# Reading the interface between a minibinder and ThiS

A glutamate stands out among the alanines and valines of an exposed sheet on our target, the thiamine biosynthesis protein ThiS from Actinomycetes. An 80-residue helical minibinder covers these strands and their neighboring loops. All complexes here are computer models, and the binding outcomes are predictions drawn from them, not measurements.

Target: MSVLVNGERVELDTGASVRDLLGTLGYPDRGIAVAVDGVVVPKGRWDRLIEDASAIEIVTAVQGG

Starting binder: SNNFTPEEIFGIEMLAIFARMAARSLKEKGLKKEKDIKKEVKRLFKKFVKKNGIKPGDKLAKIPLDELVSHVKSVLKKMQ

Predicted complex (target, then binder):
């Protein structure tokens, strides 16, 4: 399936979750925020399945001291 | 620097997401004038607040528009 990640096209296996996407792209599991189609997906919901043609935003959200 | 409450962390995450999305919209529309930027950021933030269930009493809902614009502009500059 084809999705947009931070405005760039990415091909994913059908049935991939937000967690699967983050792992594939090499994101850590801390200090990031994720939104799907403009709705923030908190870490407790990263097992949510990604649908075809979704627009996904992944950003660093916490600045360390 | 690790003293953030869950509510504060959520607010930081929401702001970070909003700023990235708003900066992309400003870039795509080519908005350059301060008045136009403020209008678009205000419009997008109202939609974001509604879509994400942010309540009027939440700290994120109380952020001054000029502060929001400053964050969005900072992100926009990094996208160049």
């Amino acid at each position: 399936m084809s999705v947009l990640v931070n405005g760039e096209r990415v091909e994913l296996d059908t049935g991939a979750s937000v967690r699967d996407l983050l792992g594939t792209l090499g994101y850590p599991d801390r200090g990031i925020a994720v939104a799907v189609d403009g709705v923030v997906v908190p870490k407790g919901r990263w097992d949510r399945l990604i649908e075809d043609a979704s627009a996904i935003e992944i950003v660093t959200a916490v600045q360390g001291g | 620097s690790n003293n953030f409450t869950p509510e504060e962390i959520f607010g930081i995450e929401m702001l970070a997401i909003f700023a990235r999305m708003a900066a992309r919209s400003l870039k795509e529309k080519g908005l350059k004038k301060e008045k136009d930027i403020k209008k678009e950021v205000k419009r997008l933030f109202k939609k974001f607040v509604k879509k994400n269930g942010i309540k009027p009493g939440d700290k994120l809902a109380k952020i001054p528009l000029d502060e929001l614009v400053s964050h969005v502009k900072s992100v926009l500059k990094k996208m160049q």

That glutamate is target E57. Each round mutates the parent sequence, meaning the best design so far.

## Round 1: A16W

Q: What happens when A16W enlarges a side chain in the binder's first helix?

A: The mutation is predicted to be deleterious, so the parent sequence stays. A16 only grazes target V59, T60 and A61, and with tryptophan the binder cannot be placed reliably. The gap may be too narrow for the rings.

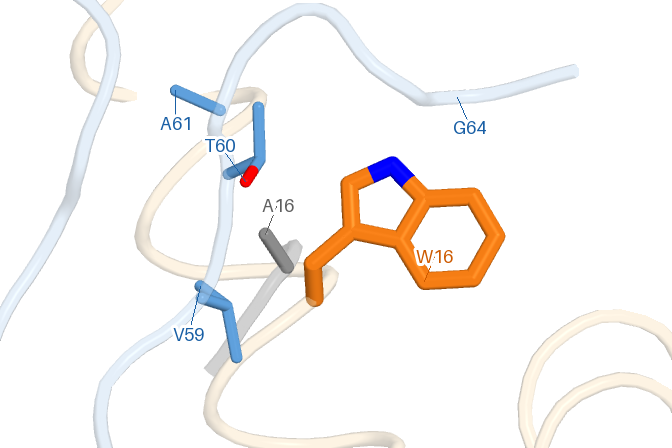
A16W near target V59, T60 and A61, with the old side chain gray, the new one orange and target residues blue. Here and below, any dashes link polar atoms that lie close in one sampled model; the description keeps to bonds found in a majority of the models.

## Round 2: I17W

Q: How does tryptophan fare one position along, as I17W?

A: It is predicted to be strongly deleterious and is dropped. I17 nestles against target A33, V34, A35, V40, E57 and V59, whereas W17 yields no dependable complex. This mostly nonpolar patch probably suits a compact side chain.

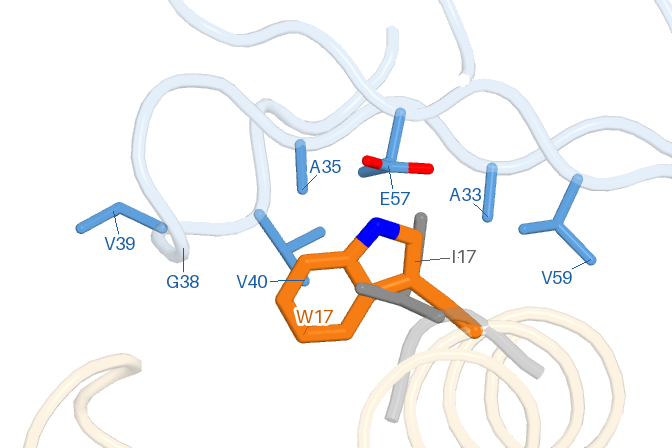
I17W among target A33, A35, V40, E57 and V59.

## Round 3: S1Q

Q: What does S1Q do at the binder's N-terminus?

A: The predicted effect is neutral, and S1 remains. Neither residue touches the target consistently from this loop.

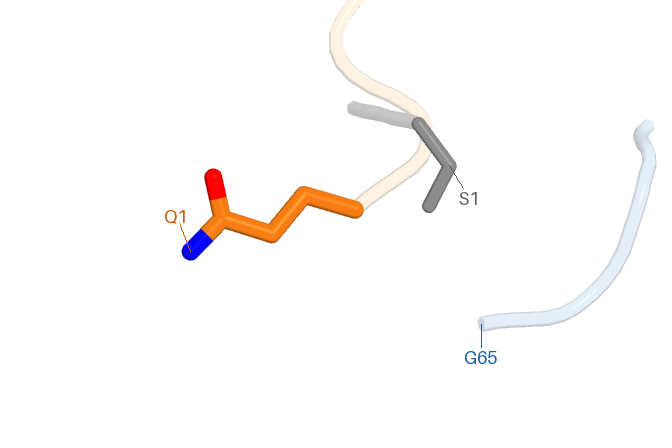
S1Q shown with target G65.

## Round 4: R24H

Q: How does R24H, further along the first helix, compare?

A: A strongly deleterious effect is predicted, so arginine stays. R24 forms a salt bridge with target E57 and a hydrogen bond to the backbone of target N6. With histidine, the binder's placement becomes uncertain. Being shorter and mostly uncharged, it likely cannot replace those links.

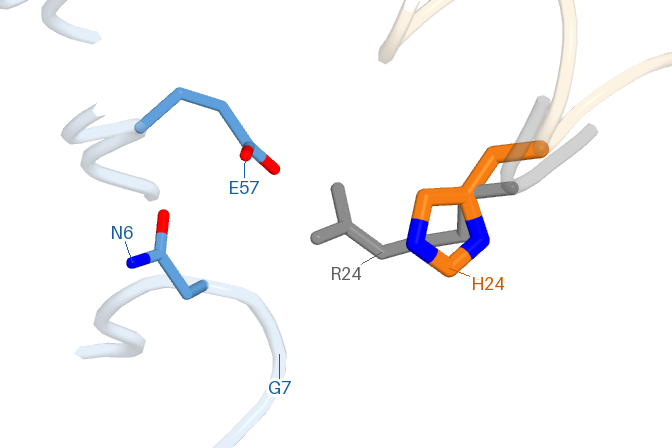
R24H beside target N6, G7 and E57.

## Round 5: M14H

Q: And histidine earlier in that helix, as M14H?

A: This is predicted to be strongly beneficial and enters the parent sequence. Both methionine and histidine rest against target V40, so the contacts do not explain the gain. A compact, rigid ring may fit better than a flexible chain.

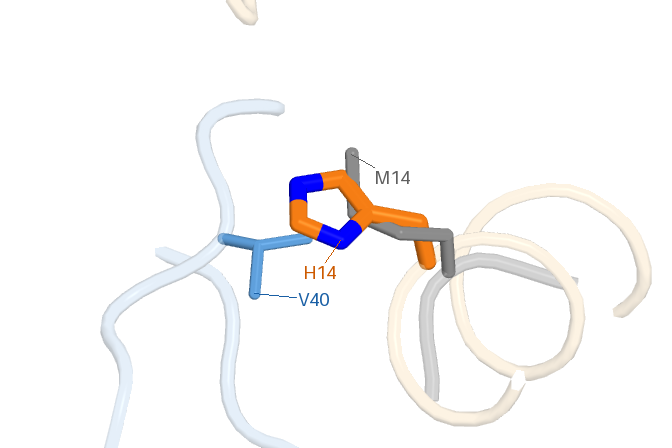
M14H beside target V40.

## Round 6: I17W and K51F

Q: What comes of pairing I17W with K51F in the second helix?

A: The pair is predicted to be strongly deleterious and is discarded. I17 covers the target's sheet and K51 hydrogen-bonds to the backbone of target D37, but the variant has no reliable binding arrangement. I17W alone fares similarly, so the effect of K51F is unknown.

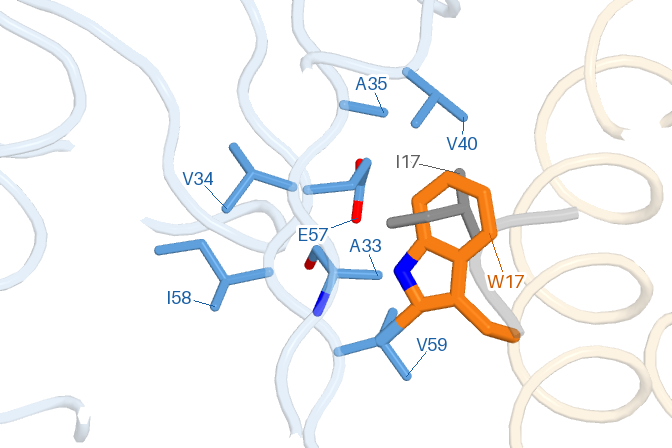
I17W with target A33, V34, A35, V40, E57 and V59.

## Round 7: A16Y and F48L

Q: What about A16Y in the first helix with F48L in the second?

A: Together they are predicted to be strongly deleterious, and neither is kept. Y16 adds target V59 to alanine's contact with A61, and binder R24 gains target G7. F48 brushes target G38 and V40, while leucine brushes only G38. Crowding at 16 or lost bulk at 48 could be responsible.

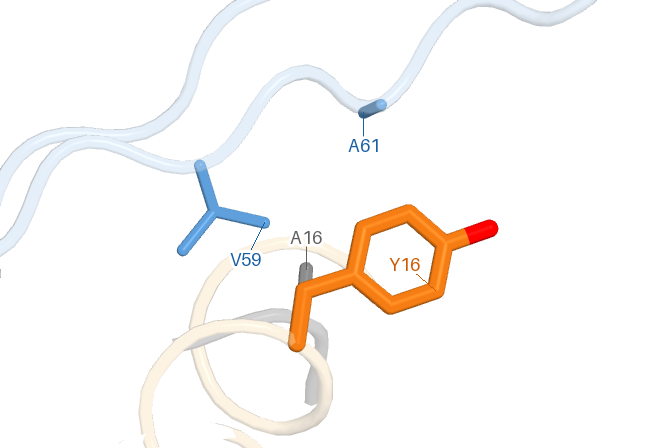
A16Y next to target V59 and A61.

## Round 8: R20N

Q: What follows when R20N removes a charge from the first helix?

A: The mutation is predicted to be beneficial and is carried forward. In the parent sequence, R20 leans on target V59. Asparagine keeps that contact and hydrogen-bonds to target E57, while binder R24 settles against target N6 and G7. The short amide may leave R24 more room.

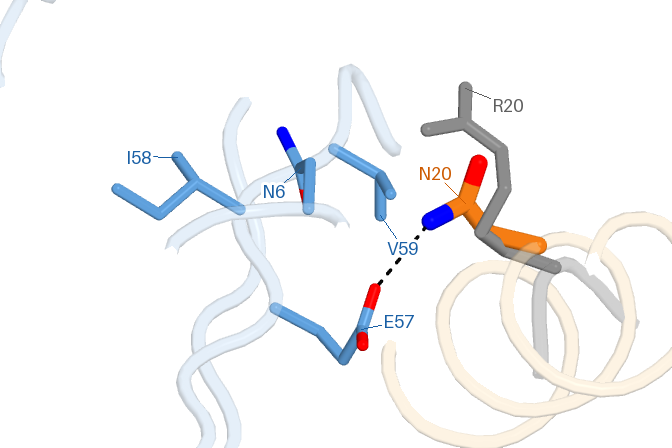
R20N with target N6, E57 and V59.

## Round 9: H14D

Q: How does an acidic residue, H14D, do at position 14?

A: Aspartate is predicted to be strongly deleterious, so H14 stays. Contact with target V40 becomes marginal, although binder F48 now meets that valine, and binder E13 replaces A16 against target A61. A short, charged group is probably a poor partner for valine.

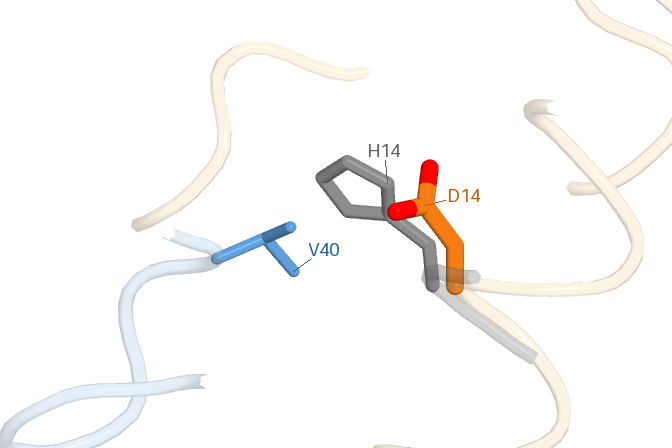
H14D near target V40.

## Round 10: H14W

Q: What about a larger ring there, H14W?

A: It too is predicted to be strongly deleterious and is set aside. W14 still meets target V40, joined by binder F10. However, binder I12 and A16 lose target A61, and binder R24 loses target G7, suggesting that the bulk shifts the helix.

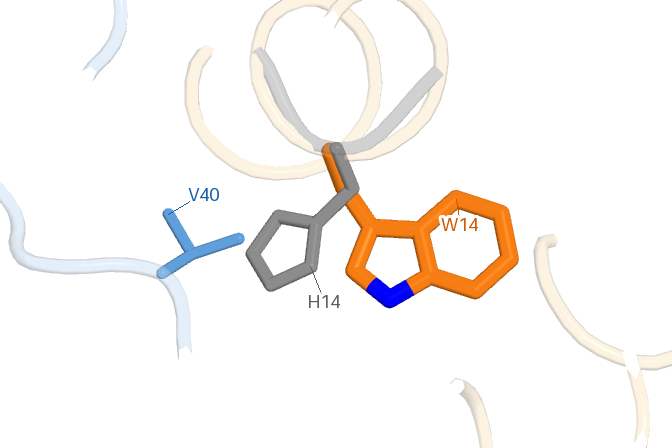
H14W alongside target V40.

## Round 11: E13D

Q: What does shortening a first-helix side chain with E13D do?

A: The predicted effect is deleterious, and E13 is retained. Both residues lie against target A33, so the contacts offer no explanation. Aspartate's lower preference for helices may contribute.

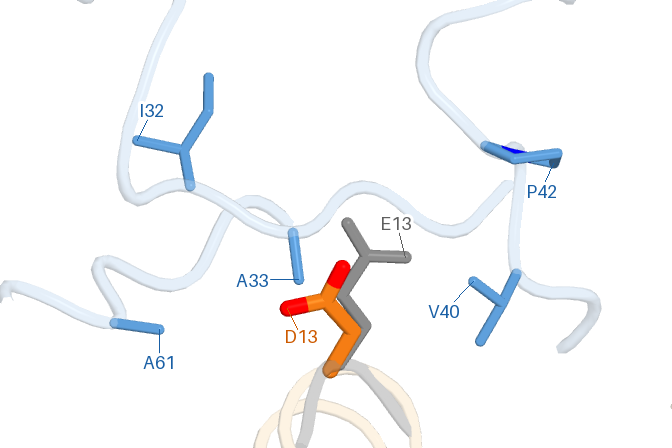
E13D with target I32, A33, V40 and A61.

## Round 12: I17E

Q: How does the binder respond to I17E?

A: This mutation is predicted to be strongly deleterious and is rejected. Isoleucine's broad contact around target A35 and V59 gives way to an uncertain complex. Burying a negative charge there, next to target E57, is probably costly.

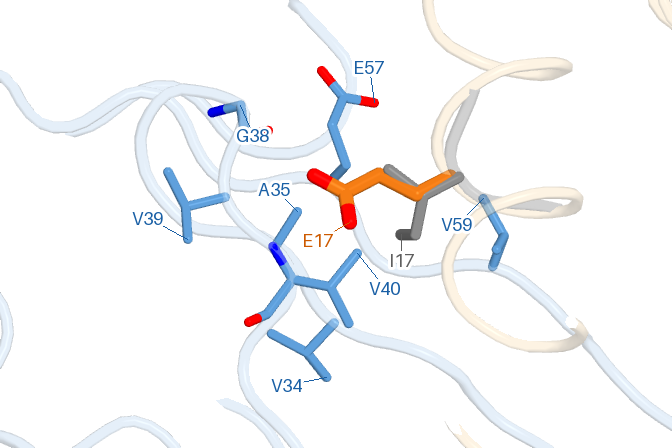
I17E laid onto the earlier design's pose, near target A35, V40, E57 and V59.

## Round 13: G11I and A19G

Q: What results from G11I and A19G together in the first helix?

A: The combination is predicted to be beneficial, and both join the parent sequence. Neither position has lasting target contact before or after, though binder A16 gains target V59. A subtle adjustment of the helix is plausible, but neither mutation can be credited alone.

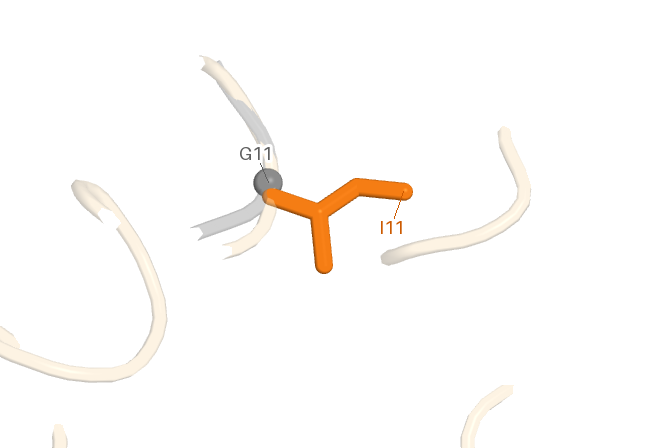
G11I, with no target residue close enough to be drawn.

## Round 14: F4G and N52L

Q: How do F4G in the opening loop and N52L in the second helix fare?

A: They are predicted to be strongly deleterious, and both are dropped. Glycine gives up F4's contact with target V62. Leucine touches target V39 but lacks N52's hydrogen bonds to the backbone of target G38 and V40, and binder I17 also loses V40. New links from binder I12 to target Q63 and binder N20 to target N6 apparently do not compensate.

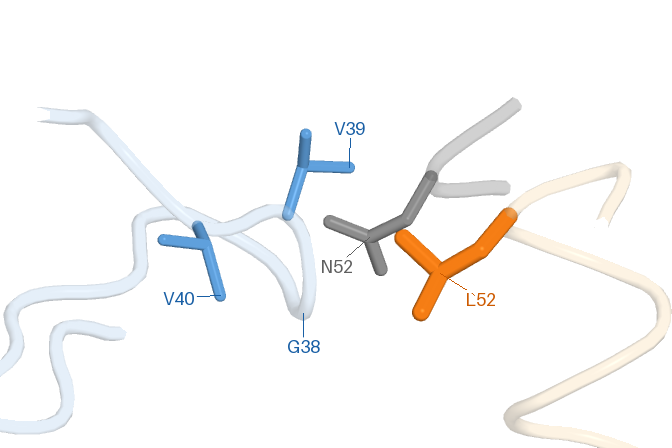
N52L beside target G38, V39 and V40.

## Round 15: H14Y and N20Y

Q: What is the effect of two tyrosines, H14Y and N20Y?

A: The pair is predicted to be deleterious, leaving the parent sequence unchanged. Y14 keeps target V40, while Y20 lies against target E57 and V59 without asparagine's hydrogen bond. Binder R24 loses its hold on target N6 and binder A16 loses V59, though binder F4 gains target Q63. The missing hydrogen bonds may matter, but either tyrosine could contribute.

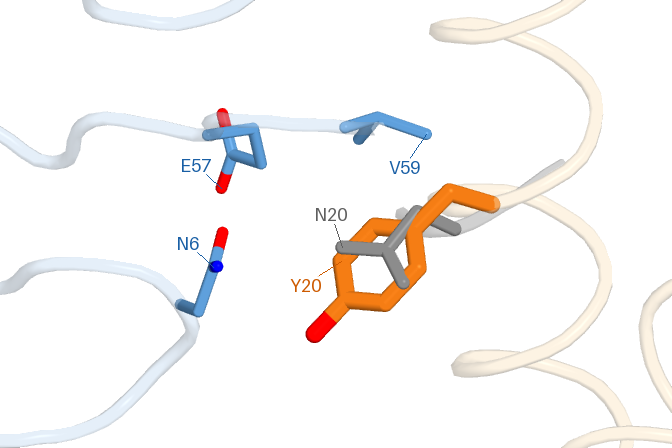
N20Y among target N6, E57 and V59.

## Round 16: I17V

Q: What happens when I17V trims away one carbon?

A: The change is predicted to be neutral, so I17 remains. Valine keeps target A33, A35 and V40 but no longer reaches V34, E57 or V59. A compact, branched, nonpolar residue seems sufficient.

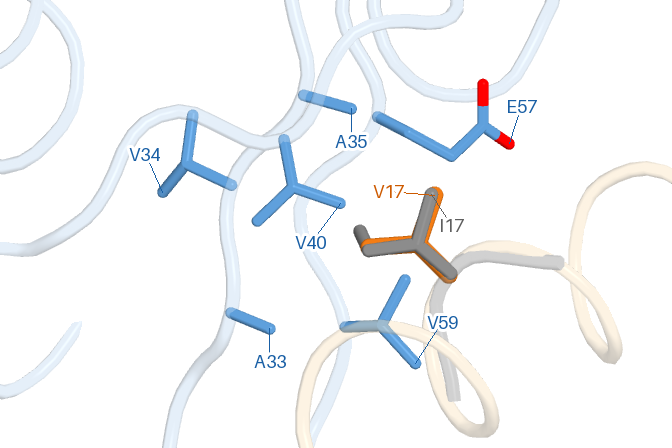
I17V with target A33, V34, A35, V40, E57 and V59.

## Round 17: N52I

Q: How does N52I do as a single mutation?

A: Isoleucine is predicted to be strongly deleterious and is not adopted. It only skims target G38 and V39, and the hydrogen bonds to the backbone of G38 and V40 disappear, although binder N20 gains one to target N6. This suggests that losing the amide also contributes in round 14.

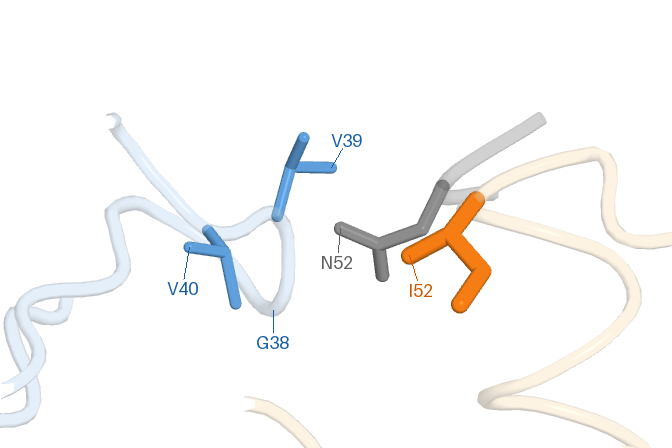
N52I near target G38, V39 and V40.

## What ThiS wants from a binder

The best design carries G11I, M14H, A19G and R20N, which together are predicted to be strongly beneficial relative to the start. Its interface is modeled with confidence.

Final binder: SNNFTPEEIFIIEHLAIFGNMAARSLKEKGLKKEKDIKKEVKRLFKKFVKKNGIKPGDKLAKIPLDELVSHVKSVLKKMQ

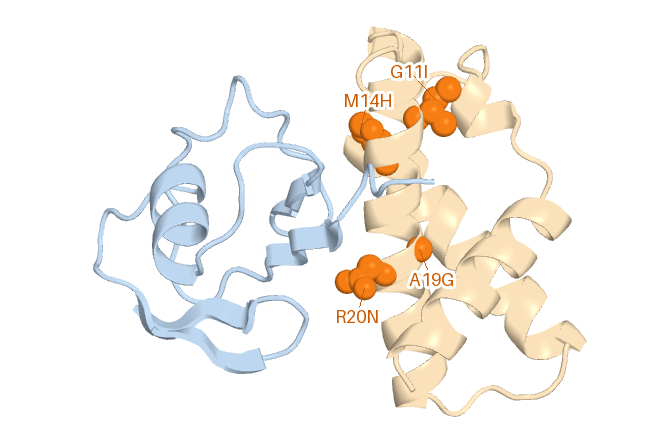
The final complex, with the target pale blue, the binder pale orange and side chains that differ from the start as orange spheres.

The predictions favor a compact nonpolar center: isoleucine or valine at binder position 17, over target A33, A35 and V40. Beside it, they prefer histidine at 14 against target V40, a small alanine at 16 facing target V59 and A61, and glutamate over aspartate at 13. Binder I11 and G19 are favored as a pair, without direct contact.

Around that center, the models favor polar partners. Binder N20 and R24 engage target E57, with R24 also reaching the backbone of target N6, and binder N52 bonds to the backbone of target G38 and V40.

They disfavor tryptophan at binder positions 14, 16 and 17, negative charge at 14 or 17, histidine at 24, and nonpolar replacements for the amide at 52.